Student: The target is a CHRD domain-containing protein from Spirosomataceae, possibly just one domain of it: MKNLLTLAVLLVGLTFASCKKDEVASSDVAFMAMLSGSEEVPAVTTTATGMFDGVYNKDTKILTYTITYSGITPTAWHIHKAAKGATGGVIFPLGTTFSSPFKSATVALTAEQETDLMAGNYYVNIHSAKSASGEIRGQLLKQ

The starting nanobody, numbered sequentially along its chain, is: QVQLQESGGGLVQAGGSLRLSCAASGNTSSINFIGWYRQAPGKEREFVAAIYKDGGTEYADSVKGRFTISRDNAKNTVYLQMNSLKPEDTAVYYCASDDTGYWGQGTQVTVSS

This is the structural model for those sequences.
């Protein structure tokens, strides 16, 4: 029982202990949204995809991000507040320049907005002429 | 670090107009946008309008057609022209950018019926 498991635990334990200890001190928190038409409300049939990769700094309260997308011509994009399957108002604009990759940042979040971000209560939405209310969407989730 | 200061709030009757100012100081070369947010008592802070480095603008649906955001680069100042004001526009208005790590005190706008 311990021959292979002990060797694997020792090797894995050595690497895990070293990496885990070094990573605990970061003030940055990673977030990601995987954008698809099936996540829209109501669902949208599309082959378009996208990803929002964010890093939230707990000291500055700023979310810095990269957006990538394919198969869509954006007309608008925003971060909204709502649970999965619901719709809500714009919390953060993402700008009027549509490129992939696109890198930018939010304004500083309030304490209430930080709570909502950490709880997964925000979603990213990309609009197009094909679907004015949104073509691809995903919840912004802590990694 | 950029510093932003709001001004221009006040009391105005419904249907009236008011112009808010957001004066920027420090090195503004790294900021990509300046935006206006507002918070009414007992409500969450909400997006109002933004102006981007390329001159693009965005507006919340509730203010579209009534509010206009603009920039005077010579004065390092962003303006929010608020027309056709309604009692539901009553709030503290804040400006912010992607470079500031804090919120100012804001400027109070009160719209009486």
């Amino acid at each position: 029982m311990k021959n292979l498991l002990t060797l694997a635990v020792l090797l894995v334990g050595l690497t895990f202990a070293s990496c885990k200890k070094d990573e605990v001190a970061s003030s940055d928190v990673a977030f990601m949204a995987m954008l698809s038409g099936s996540e829209e409300v109501p669902a949208v049939t599309t082959t378009a995809t996208g990803m929002f990769d964010g890093v939230y700094n707990k000291d500055t309260k700023i979310l810095t991000y990269t957006i990538t997308y394919s198969g869509i011509t954006p007309t608008a994009w925003h971060i909204h507040k709502a649970a999965k399957g619901a719709t809500g108002g714009v919390i953060f604009p993402l700008g009027t320049t549509f490129s992939s990759p696109f890198k930018s940042a939010t304004v500083a979040l309030t304490a209430e907005q930080e709570t909502d971000l950490m709880a997964g209560n925000y979603y990213v939405n990309i609009h197009s002429a094909k679907s004015a209310s949104g073509e691809i969407r995903g919840q912004l989730l802590k990694q | 670090q950029v510093q932003l200061q709001e001004s221009g709030g006040g009391l105005v009757q419904a249907g009236g107009s008011l112009r808010l100012s957001c004066a920027a100081s420090g090195n503004t070369s790294s900021i990509n946008f300046i935006g206006w947010y507002r918070q009414a008592p007992g409500k969450e802070r909400e997006f109002v309008a933004a102006i981007y480095k390329d001159g693009g603008t965005e507006y919340a649906d509730s203010v579209k057609g009534r509010f206009t955001i603009s920039r005077d680069n010579a004065k390092n100042t962003v303006y929010l022209q608020m027309n056709s004001l309604k009692p539901e526009d009553t709030a503290v208005y804040y400006c912010a950018s992607d470079d500031t790590g804090y919120w100012g005190q804001g400027t109070q706008v009160t719209v009486s019926s």

Tutor: Every structure and outcome here is a prediction, and none rests on a binding measurement.

Student: What happens with A96Y and Y102M in the binder's CDR3?

Tutor: A96 packs against target V107, and Y102 grazes target A108. This mutant is far inferior by the score, with no reliable pose. Tyrosine may be too bulky for alanine's place, though M102 could also contribute.

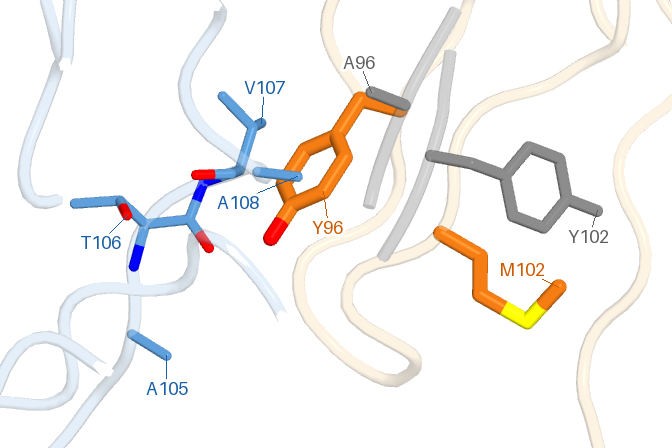
A96Y and Y102M near target A105 to A108, with old side chains gray, new ones orange and target residues blue. Here and below, any dashes link polar atoms that lie close in one sampled model; the description keeps to bonds found in a majority of the models.

Student: And F33W with G101N?

Tutor: F33, in CDR1, rests on target T106 and V107, while G101, in CDR3, skims target T60 and A108. The pair is superior by the score and becomes the parent sequence. The pose shifts: W33 packs on target P93 and hydrogen-bonds to its backbone, plausibly through the indole NH that phenylalanine lacks. N101 makes only glancing contacts. Framework Y37 trades target V107 for a hydrogen bond to the I91 backbone, and framework F47 gains target V90.

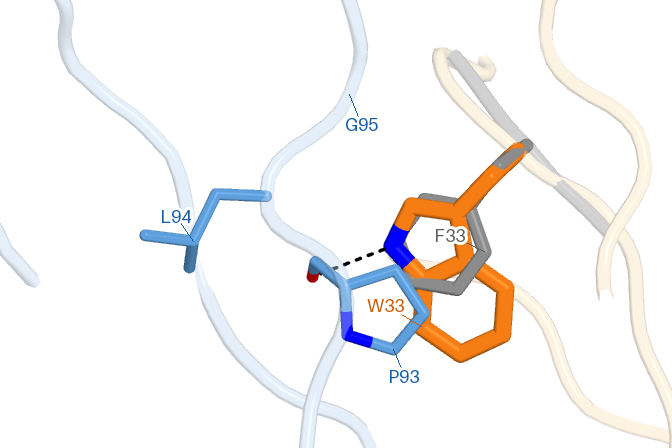
F33W beside target P93, L94 and G95, with the old binder laid onto the new pose.

Student: What about W33F with N101D?

Tutor: W33 holds target P93, and N101 brushes target I62 and A108. By the score, the result is far inferior. F33 sits on target V107, and the backbone hydrogen bonds to P93 and I91 disappear, suggesting that tryptophan anchors the shifted pose. D101 hardly touches the target.

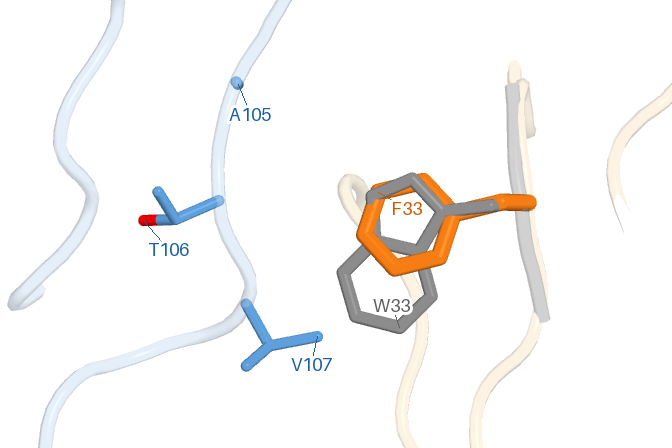
W33F beside target A105, T106 and V107, with the old binder laid onto the new pose.

Student: Suppose CDR1 takes S29D and W33Y.

Tutor: S29 has no steady target contact, while W33 packs and bonds at target P93. The mutant is far inferior by the score and has no dependable pose. Tyrosine's hydrogen-bond donor lies elsewhere on its ring system, so it may not replace indole, although D29 is not ruled out.

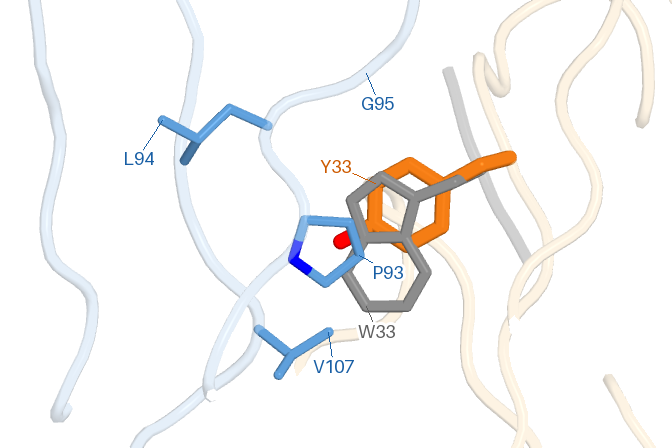
W33Y near target P93, L94, G95 and V107.

Student: How do N32R and A50I fare?

Tutor: N32, in CDR1, hydrogen-bonds to target T97, and A50, in CDR2, just reaches target P93. Together the substitutions are far inferior by the score, and no convincing pose emerges. Both add bulk, which could crowd the interface.

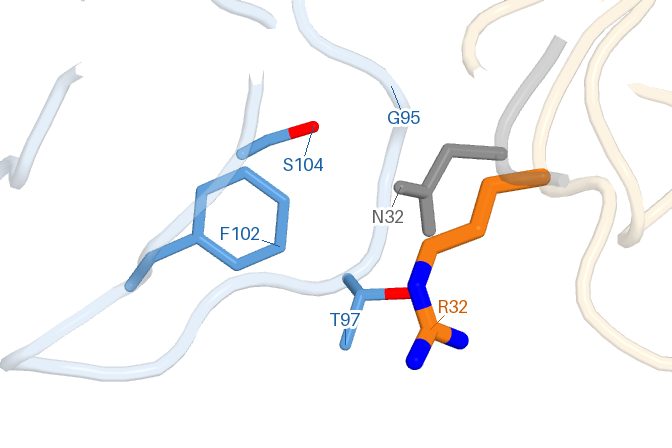
N32R near target G95, T97, F102 and S104, laid onto the earlier pose.

Student: And D99S with N101D in CDR3?

Tutor: D99 has no stable partner on the target, and N101 brushes target I62 and A108. This mutant is far superior by the score and takes over as the parent sequence. D101 packs against target I62 and forms a backbone-to-backbone hydrogen bond with target A108, on which binder Y102 now packs. S99 stays out of contact. Since that bond uses the main chain, the gain may reflect a better-seated loop, but neither substitution can claim it alone.

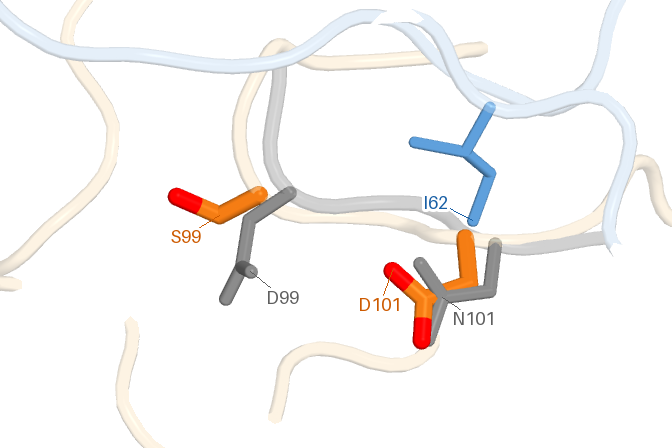
N101D and D99S, shown with target I62.

Student: What do E58N and Y102V do?

Tutor: E58, in CDR2, packs against and hydrogen-bonds to target H78, and Y102 lies on target A108. The outcome is far inferior by the score, without a trustworthy pose. Shorter asparagine may fall short of the histidine, and valine may change how CDR3 sits.

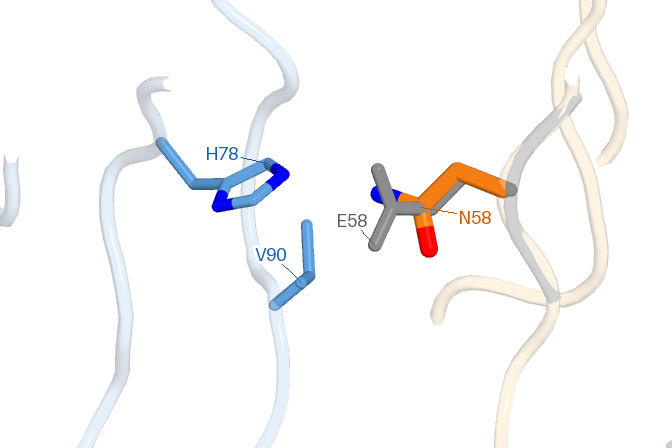
E58N near target H78 and V90, laid onto the earlier pose.

Student: How about Y52L and D54S in CDR2?

Tutor: Y52 covers target P93, G95 and T96, and D54 packs against and hydrogen-bonds to that threonine. By the score this pair is far inferior, and its pose is uncertain. Leucine probably cannot match a flat ring against proline and glycine, and serine has less reach than aspartate.

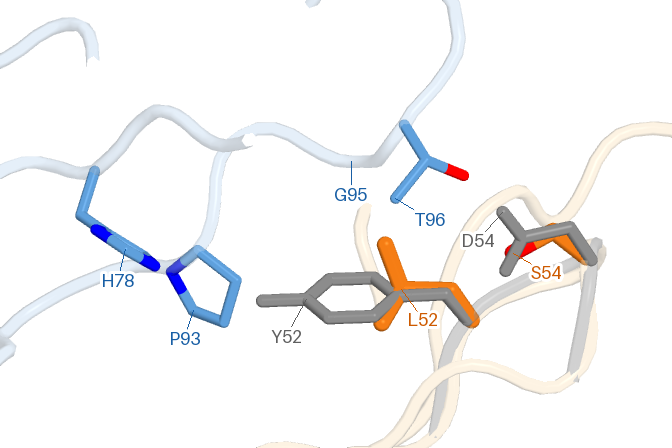
Y52L and D54S near target H78, P93, G95 and T96, laid onto the earlier pose.

Student: What comes of T100S with Y102H?

Tutor: In CDR3, T100 grazes target T106 and V107, and Y102 packs on target A108. The mutant is superior by the score, so the parent sequence now includes both. S100 and H102 touch the target only lightly, but binder A96 gains packing on target V107 and binder D98 a hydrogen bond to target S104. Smaller side chains may let their neighbours settle closer.

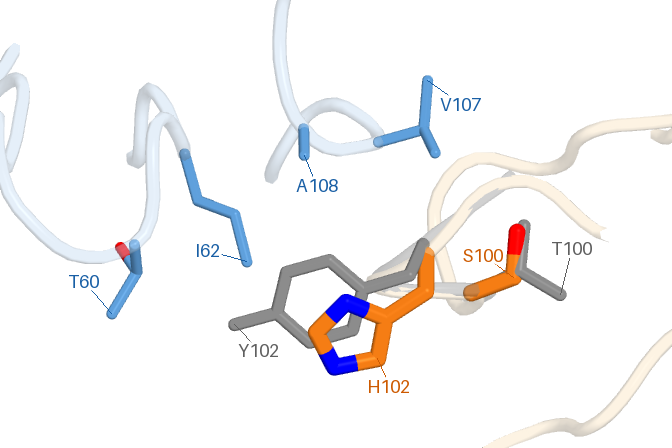
Y102H and T100S with target T60, I62, V107 and A108.

Student: And Y52D with D54R?

Tutor: Y52 still spans target P93, G95 and T96, with D54 bonded to T96. These substitutions prove far inferior by the score. D52 hydrogen-bonds to target T96 and R54 rests on target T97, but W33 loses its bond to P93, and D101 its bond to A108. New polar contacts apparently do not make up for the ring.

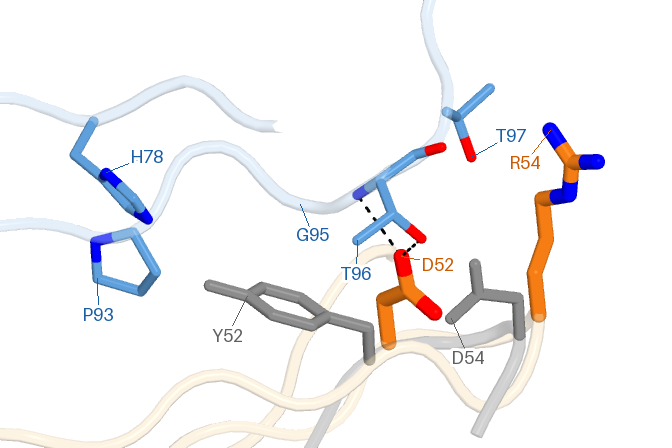
Y52D and D54R with target H78, P93, G95, T96 and T97.

Student: What if those positions take Y52F and D54E?

Tutor: The starting contacts are the same: Y52 on target P93, G95 and T96, and D54 on T96. Far inferior by the score is the verdict here too. F52 keeps the packing and adds target L94, but E54 only brushes target T97. The pose shifts, W33 moves to target A105 through V107, and E58 stops packing on target H78. A ring alone seems insufficient; the missing hydroxyl or the longer acid could be responsible.

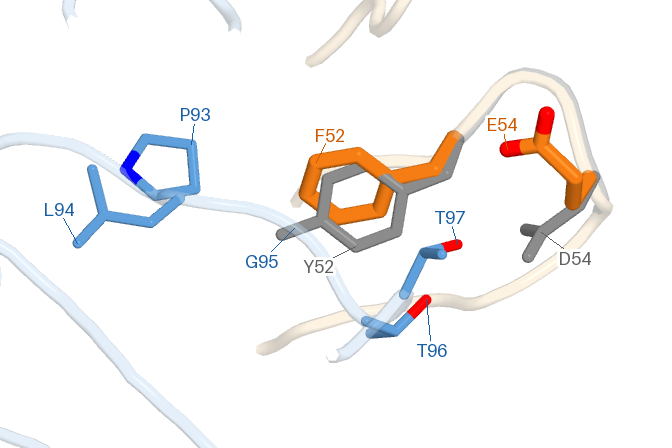
Y52F and D54E beside target P93 to T97, with the old binder laid onto the new pose.

Student: What about D54N with S100H?

Tutor: D54 bonds to target T96, and S100 skims target T106 and V107. This mutant comes out far inferior by the score. N54 keeps aspartate's contacts, H100 grazes V107, and binder N32 loses its packing on target F102. Such small contact changes do not explain so large a drop.

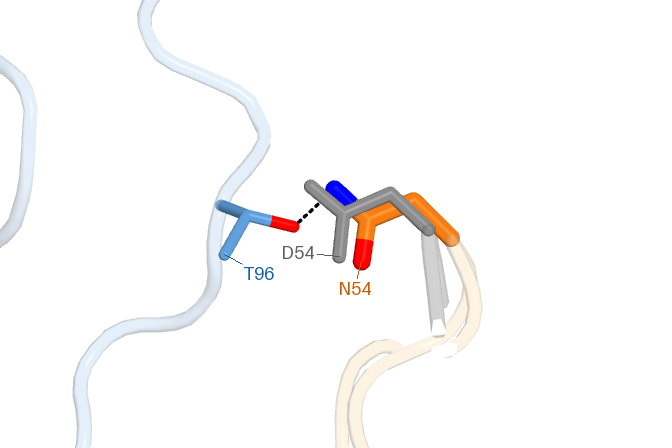
D54N beside target T96.

Student: And D98L with H102L in CDR3?

Tutor: D98 hydrogen-bonds to target S104, while H102 lightly touches target V107. By the score, the two leucines are far inferior, and no firm pose is predicted. Leucine's side chain cannot bond to serine, which may be part of the reason.

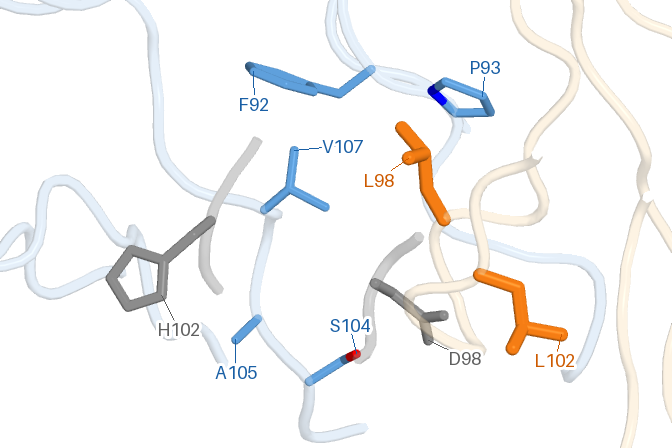
D98L and H102L near target F92, P93, S104, A105 and V107.

Student: How does W33Y combine with A96P?

Tutor: W33 grips target P93, and A96 packs against target V107. The combination is far inferior by the score and lacks a reliable pose. Besides the loss of indole, proline removes a backbone NH and could distort the base of CDR3.

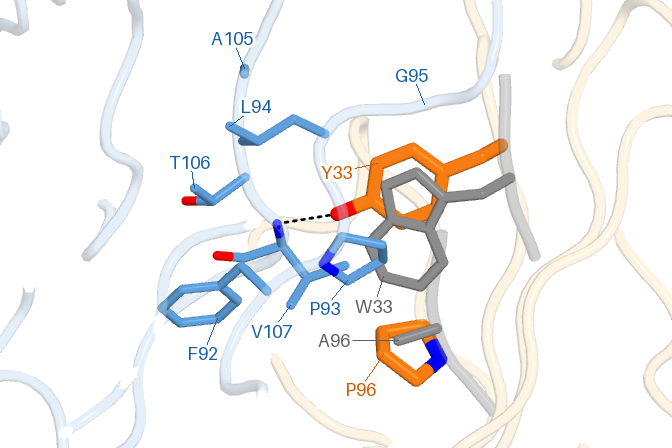
W33Y and A96P near target F92 to G95 and A105 to V107.

Student: And W33M with H102L?

Tutor: W33 packs and bonds at target P93, and H102 brushes target V107. The mutant is far inferior by the score. The pose shifts, putting M33 and Y37 on target V107 and breaking Y37's bond to target I91, while L102 has no steady contact. This resembles the F33 arrangement, again suggesting that tryptophan sets the pose.

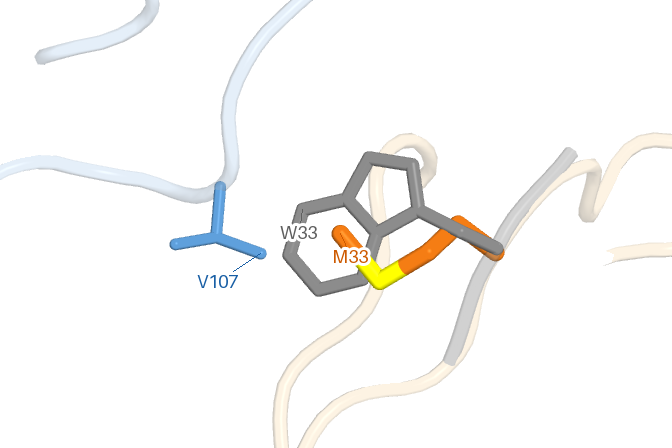
W33M beside target V107, with the old binder laid onto the new pose.

Student: Which design is best overall?

Tutor: It carries F33W, D99S, T100S, G101D and Y102H, has a confidently predicted interface, and is far superior to the start by the score: QVQLQESGGGLVQAGGSLRLSCAASGNTSSINWIGWYRQAPGKEREFVAAIYKDGGTEYADSVKGRFTISRDNAKNTVYLQMNSLKPEDTAVYYCASDSSDHWGQGTQVTVSS

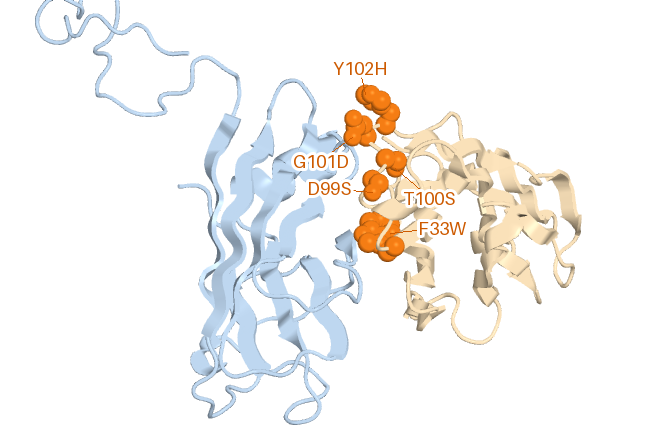
The final complex, with the target pale blue, the binder pale orange and side chains that differ from the start as orange spheres.

Student: So what does this target want from a binder?

Tutor: The predictions favor aromatics around target P93: W33 with its hydrogen-bond donor, F47 and Y52, with Y37 bonding to the nearby I91 backbone. At target V107 and A108, they favor small A96 beside framework W103, and a CDR3 that lets D101 pair backbones with A108, with serines at 99 and 100 and histidine at 102.

Polar partners complete the modelled interface: binder N32 for target T97, D54 for T96, E58 for H78, D98 for S104, and framework E44 in a salt bridge with K81.

The predictions argue against replacing W33, Y52 or D54, adding bulk at 32, 50, 96 or 100, shortening E58, and placing proline at 96 or aliphatic residues at 98 or 102. Because substitutions come in pairs, each single-position preference is an inference, best supported for W33.